# Mutating a minibinder against a DUF6916 protein

The target is a DUF6916 domain-containing protein from Rhodospirillales.

Target sequence: MIVHGVDLSKLPLLTVEQFEHAVGRTFLLETVPEPVAVRLDSVRRFPKLSVSLREPFTAFFSSASDVQLLEGLYKATLDGDTTLELYLIPIVAPPGRRCYQAVYN

Starting binder: QVIERKPKDPESNKEEKLLSNIKFLLLAVVEKGDEDARDQLINILRKGHKVNPEIVKRILEKLKELREKGFSDDDIVERLFNFIREILESQ

All structures and binding effects here are predicted by computer, not measured in a laboratory.

## Design 1

Q: Binder L25, in helix 1, rests against target V103. What does L25Y do?

A: Predicted affinity is about unchanged. Y25 keeps V103, adds F46 and hydrogen-bonds to T58 and Q101. Binder Q40 loses its own bond to T58, so gain and loss may cancel. The starting binder remains the template for further mutations.

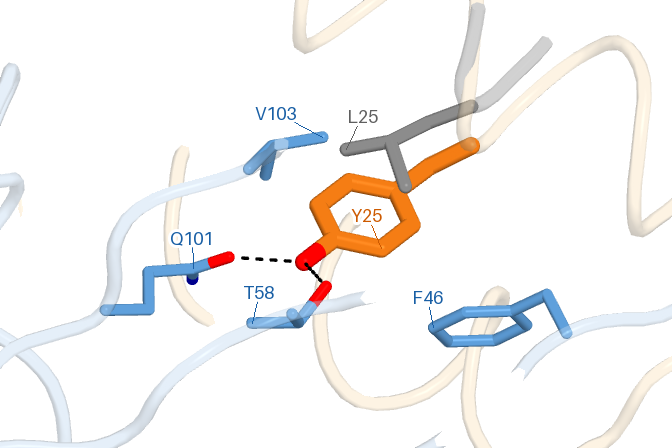
L25Y beside target F46, T58, Q101 and V103, with the old side chain gray, the new one orange and the target blue. Each close-up shows one of several predicted models, with close polar atoms joined by dashes; the discussion ignores those that don't recur across predictions.

## Design 2

Q: Binder loop residue N13 grazes target L73. In helix 1, L27 touches target L49, while E31 touches L49 and hydrogen-bonds to S50. How do N13P, L27S and E31D fare together?

A: The modelled interaction gets much weaker, with no reliable placement of the binder. The shorter side chains may fall short of L49 and S50, though no single mutation can be blamed.

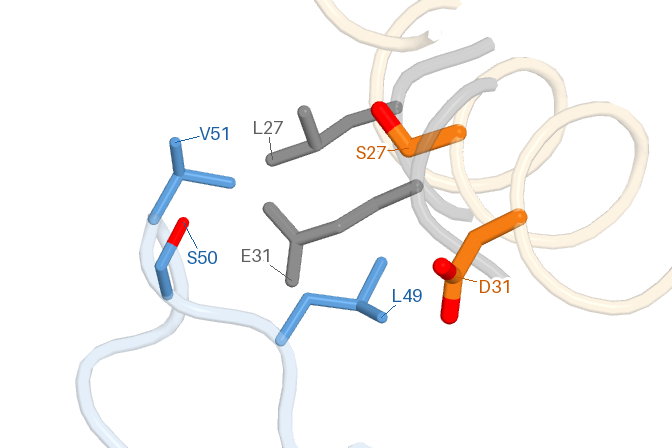
E31D and L27S near target L49, S50 and V51.

## Design 3

Q: Binder I3, in the strand, pairs its backbone with target D66 and Q68. N21 in helix 1 touches target V103, and D36 in helix 2 forms a salt bridge with target R44. What follows from I3F, N21L and D36Q?

A: Predicted affinity falls sharply, and the binding arrangement becomes uncertain. Neutral glutamine cannot keep the salt bridge, which is one possible cause.

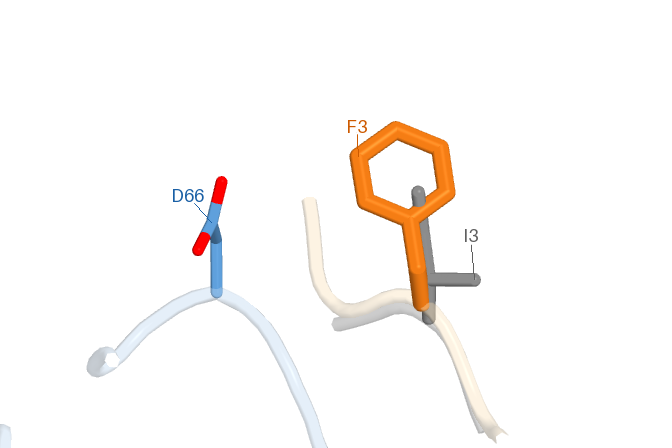
I3F next to target D66.

## Design 4

Q: Binder I3 makes backbone hydrogen bonds with target D66 and Q68. What about I3L alone?

A: The modelled interaction holds steady, and the template stays. Leucine keeps the same bonds, presumably because they do not involve the side chain.

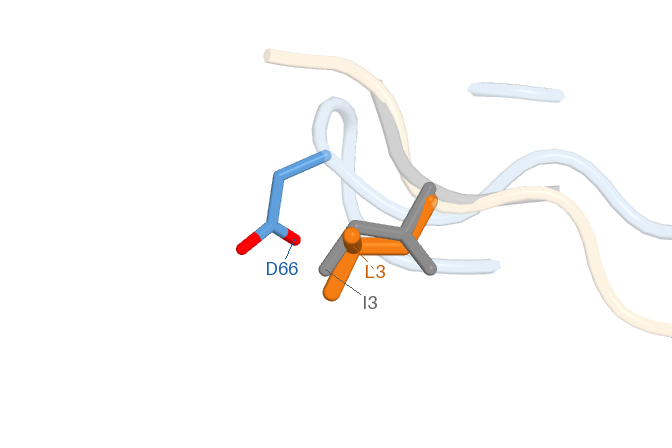
I3L next to target D66.

## Design 5

Q: In the binder's loops, K8 lies along target E30, T31 and V32, bonding to E30's backbone. D9 sits near the like-charged E30 and pairs with target K75, and D34 touches target F46. What do K8R, D9I and D34F do?

A: The combination is computed to be strongly unfavorable, leaving no trustworthy complex. Swapping two aspartates for hydrophobic residues may disturb the loops and rules out the K75 salt bridge.

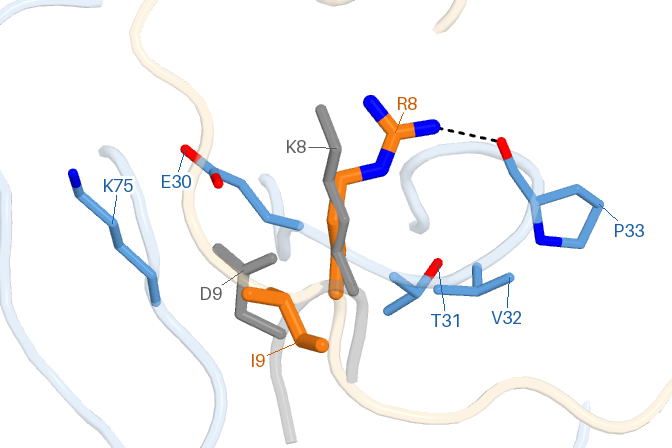
K8R and D9I near target E30, V32 and K75.

## Design 6

Q: In helix 2, binder N43 touches target I91 and hydrogen-bonds to P90's backbone, while H49 hydrogen-bonds to target E71. How do N43S and H49R perform?

A: Predicted affinity rises, and this becomes the template. S43 keeps I91 and bonds to V92's backbone instead, while R49 forms a salt bridge with E71. Arginine's dependable positive charge plausibly suits that glutamate, but neither mutation is tested alone.

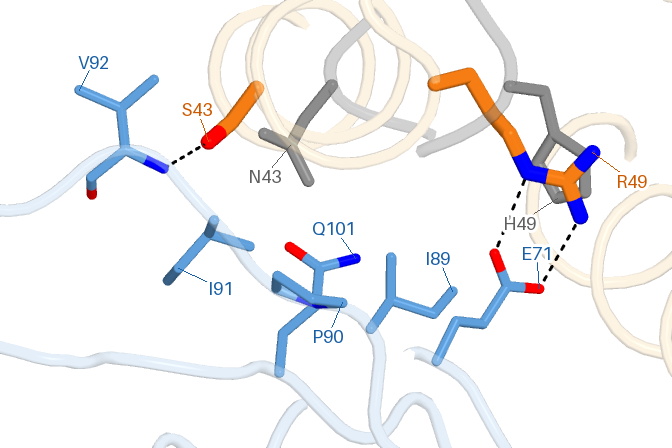
N43S and H49R with target E71, P90, I91 and V92.

## Design 7

Q: In helix 1, binder A28 meets target F46 and L49, and E31 touches L49 and hydrogen-bonds to S50. A37, in helix 2, also meets F46. What happens with A28V, E31K and A37L?

A: A large drop in predicted affinity follows, and the binder's position is unresolved. Larger side chains may crowd F46, and lysine may not reproduce the bonds to S50.

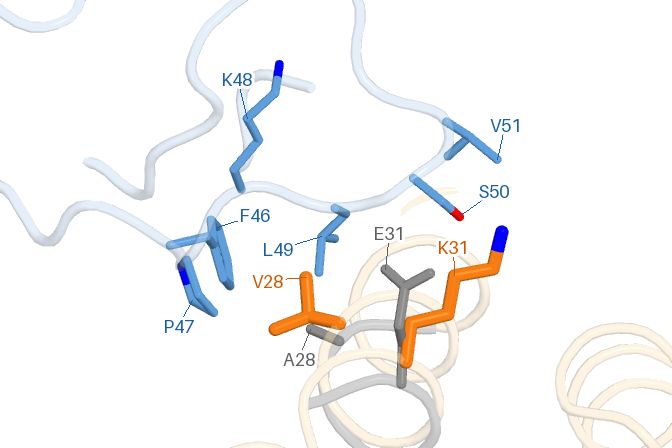
E31K and A28V, overlaid on the template's pose, near target F46, L49 and S50.

## Design 8

Q: Binder loop residue P7 sits against target G72, L73 and Y74, while binder D34 and D36 both form salt bridges with target R44. What is the effect of P7V, D34A and D36W?

A: The modelled interaction weakens greatly, with no dependable structure. Losing proline's rigidity or the acidic partners of R44 could explain it.

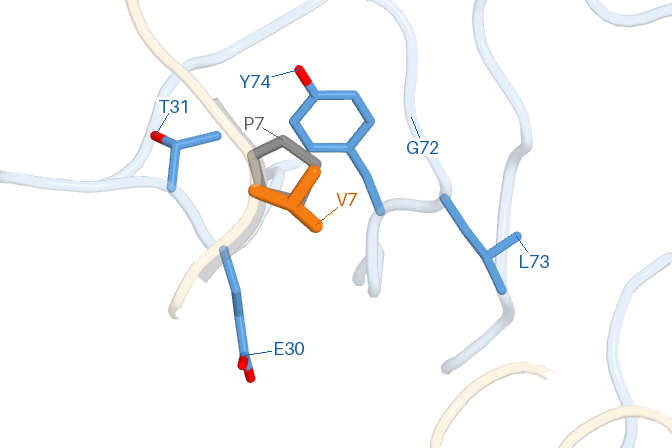
P7V beside target G72, L73 and Y74.

## Design 9

Q: Binder P7 contacts target G72 through Y74, K8 follows target E30 through V32, and A37 touches target F46. How about P7S, K8N and A37V?

A: These mutations are computed to be very unfavorable, and how the chains meet is unclear. Proline is again replaced, hinting that the loop's shape matters, although crowding at position 37 is also possible.

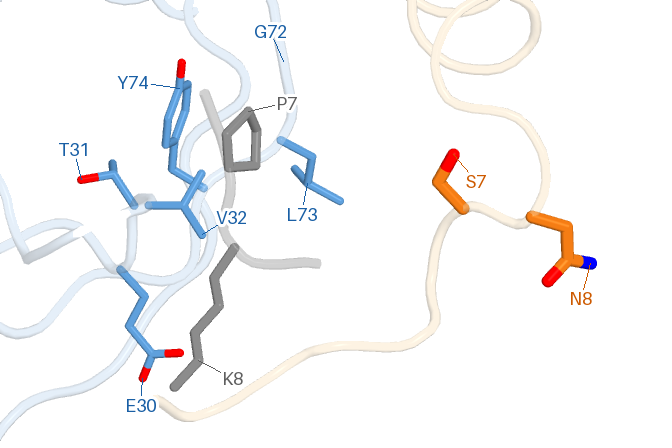
P7S and K8N, overlaid on the template's pose, near target E30, V32, L73 and Y74.

## Design 10

Q: Binder L18, in helix 1, now leans on target E71. What does L18F do?

A: Predicted affinity rises substantially, giving a new template. F18 keeps E71 and also reaches target I89. Binder N21 gains contact with I89 too, and binder G48 pairs its backbone with target P90. The larger ring probably fills hydrophobic space and helps seat both helices.

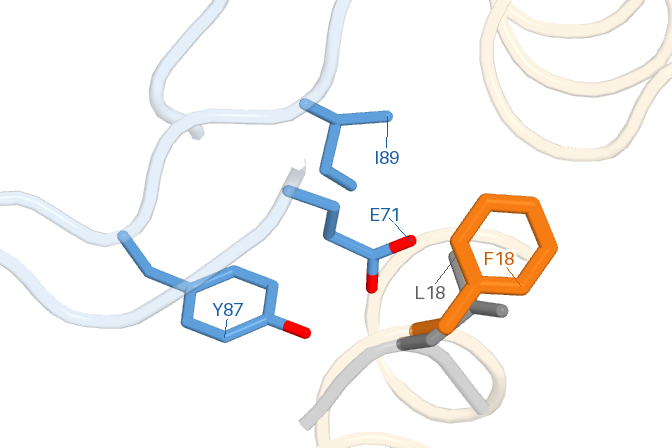
L18F among target E71, Y87 and I89.

## Design 11

Q: Binder loop residue E11 touches target L73, and L27 brushes target L49 and V51. In helix 2, K47 lies on target P90, I91 and V92, near the like-charged R98. What do E11K, L27Q and K47V yield?

A: The computed effect is roughly neutral, so the template stands. K11 has no lasting target contact, Q27 settles against L49 and V51, and V47 keeps lysine's packing without the repulsion. Small gains and losses may balance.

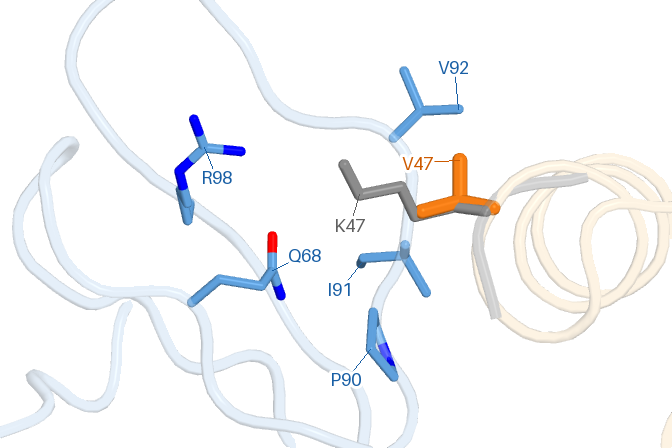
K47V near target P90, I91, V92 and R98.

## Design 12

Q: Binder K14, in helix 1, touches target E71 and makes a backbone hydrogen bond to target Y87. L25 only skims target F46 and Q101, and K47 covers target P90 through V92, near R98. How do K14N, L25Y and K47V fare?

A: The modelled interaction gets stronger, and all three enter the template. N14 keeps the Y87 bond and packs there. Y25 hydrogen-bonds to T58 and Q101, binder N21 also bonds to Q101, and V47 removes the repulsion with R98. L25Y and K47V each appeared in neutral designs, so the gain may come from K14N, the combination or the altered template.

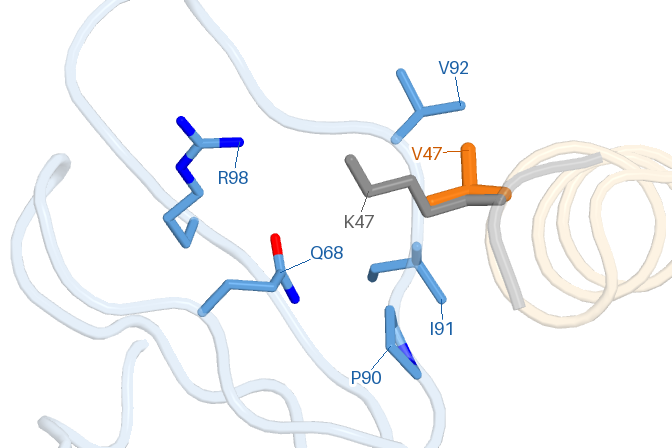
K47V with target P90, I91, V92 and R98.

## Design 13

Q: Binder I3 still pairs with the backbone of target D66 and Q68. What does I3K change?

A: Predicted affinity barely moves, and I3 is retained. Lysine preserves the pairing, as leucine does, suggesting that the backbone matters most here.

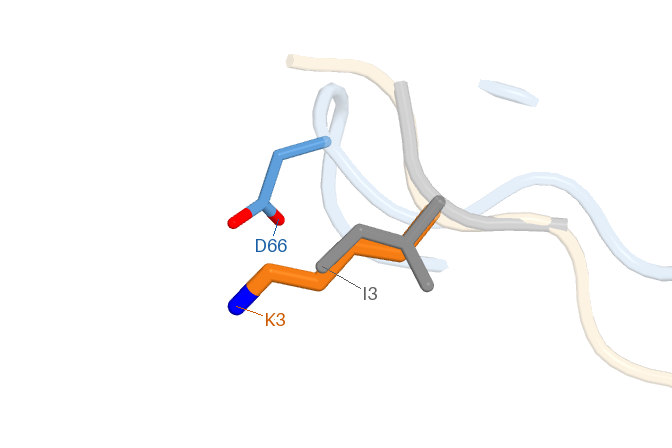
I3K next to target D66.

## Design 14

Q: Binder E11 rests on target L73. What about E11K by itself?

A: The modelled interaction is about as strong as before, and the template is kept. K11 finds no stable partner, so the L73 contact probably contributes little.

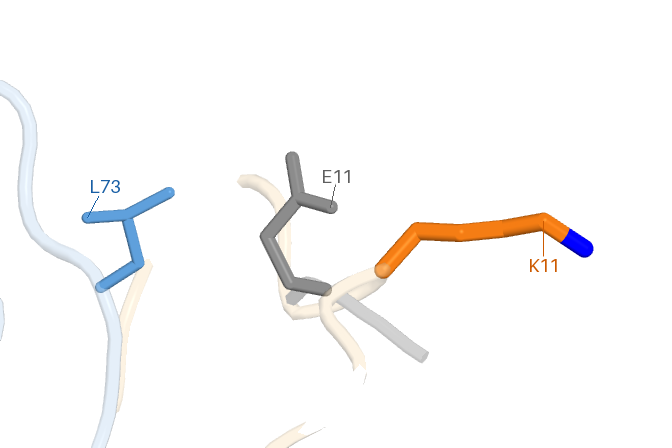
E11K near target L73.

## Design 15

Q: Binder K17, in helix 1, touches target Y87. D36 pairs with target R44, and V47 covers target P90 through V92. What comes of K17E, D36E and V47I?

A: There is no clear change in predicted affinity, and none is adopted. Each keeps its predecessor's contacts, probably because E17 can still lie against the ring, E36 stays acidic and I47 stays hydrophobic.

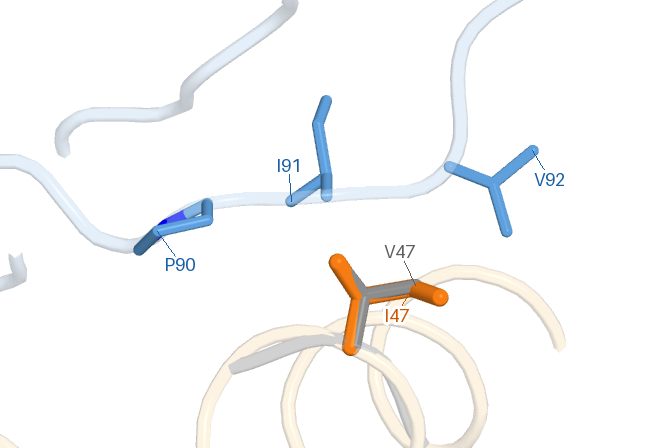
V47I against target P90, I91 and V92.

## Design 16

Q: Binder N21 touches target I89 and V103 and hydrogen-bonds to Q101. I44, in helix 2, meets target I89 and Q101. How do N21Y and I44Y do?

A: Predicted affinity falls steeply. Y21 hydrogen-bonds to the backbone of Y87 and V103, and Y44 reaches I91 and bonds to Q101. However, binder Y25 loses its T58 bond and V103 packing. The added rings may overfill this area despite their new contacts.

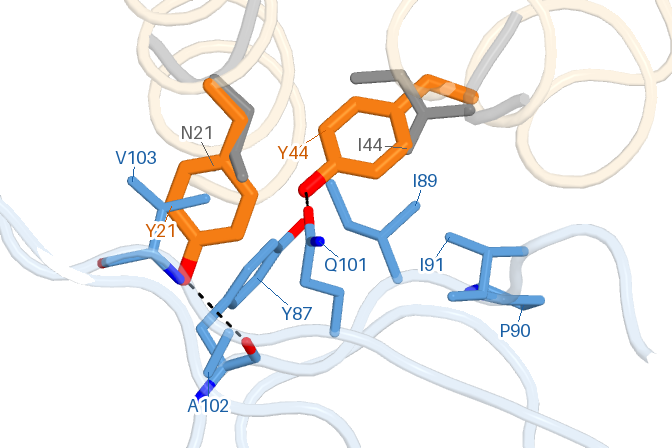
N21Y and I44Y among target Y87, I89, I91, Q101 and V103.

## Design 17

Q: Binder R5, in the strand, touches target P33 and V36 and hydrogen-bonds with E34, Q68, L70 and Y74. Y25 bonds to target T58 and Q101, and E31 to target S50. What results from R5D, Y25F and E31Q?

A: The modelled interaction becomes far weaker, without a credible binding arrangement. Aspartate lacks arginine's reach and may repel E34, and phenylalanine lacks tyrosine's hydroxyl, but the causes cannot be separated.

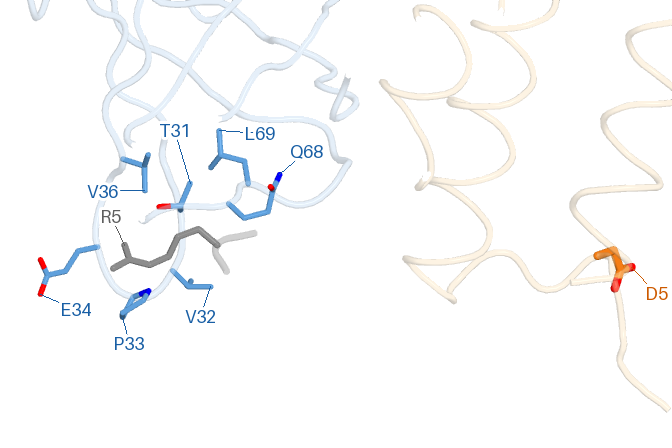
R5D, overlaid on the template's pose, near target P33, E34, V36 and Q68.

## What the predictions favor

Design 12 is the best overall, carrying K14N, L18F, L25Y, N43S, K47V and H49R. Its modelled interface is confident, and its predicted affinity is far above the starting binder's.

Final binder: QVIERKPKDPESNNEEKFLSNIKFYLLAVVEKGDEDARDQLISILRVGRKVNPEIVKRILEKLKELREKGFSDDDIVERLFNFIREILESQ

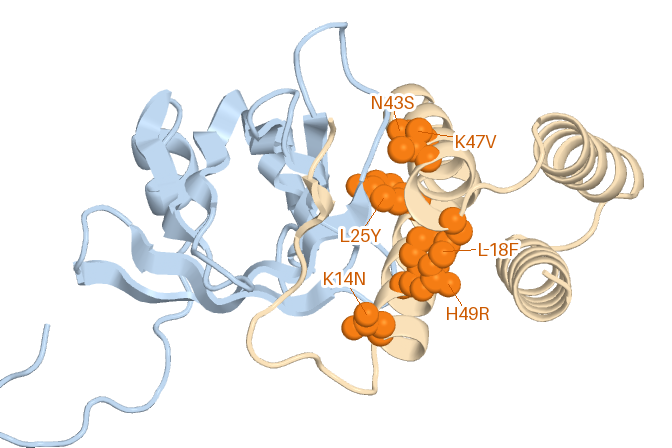
The final complex, with the target pale blue, the binder pale orange and mutated side chains as orange spheres.

The predictions favor a binder strand paired with target D66, Q68 and L70, followed by a loop along target E30 through V32 and G72 through Y74. Binder positions 3 and 11 tolerate some variation.

On the helices, the clearest computed gain comes from an aromatic ring at binder 18, against target I89. Binder F24 supplies further hydrophobic packing around target F46, L49 and V103. The best design also has N14 at target Y87, hydrogen-bonding N21 and Y25 at target Q101, small polar S43 and hydrophobic V47 along target P90 through V92, positive R49 opposite target E71, and acidic D34 and D36 facing target R44.

The predictions argue against tyrosines at binder 21 and 44 together. They also suggest caution about replacing binder R5, P7, K8 or E31, removing the acids near target R44, or enlarging binder A28 and A37, although these warnings all rest on combined mutations.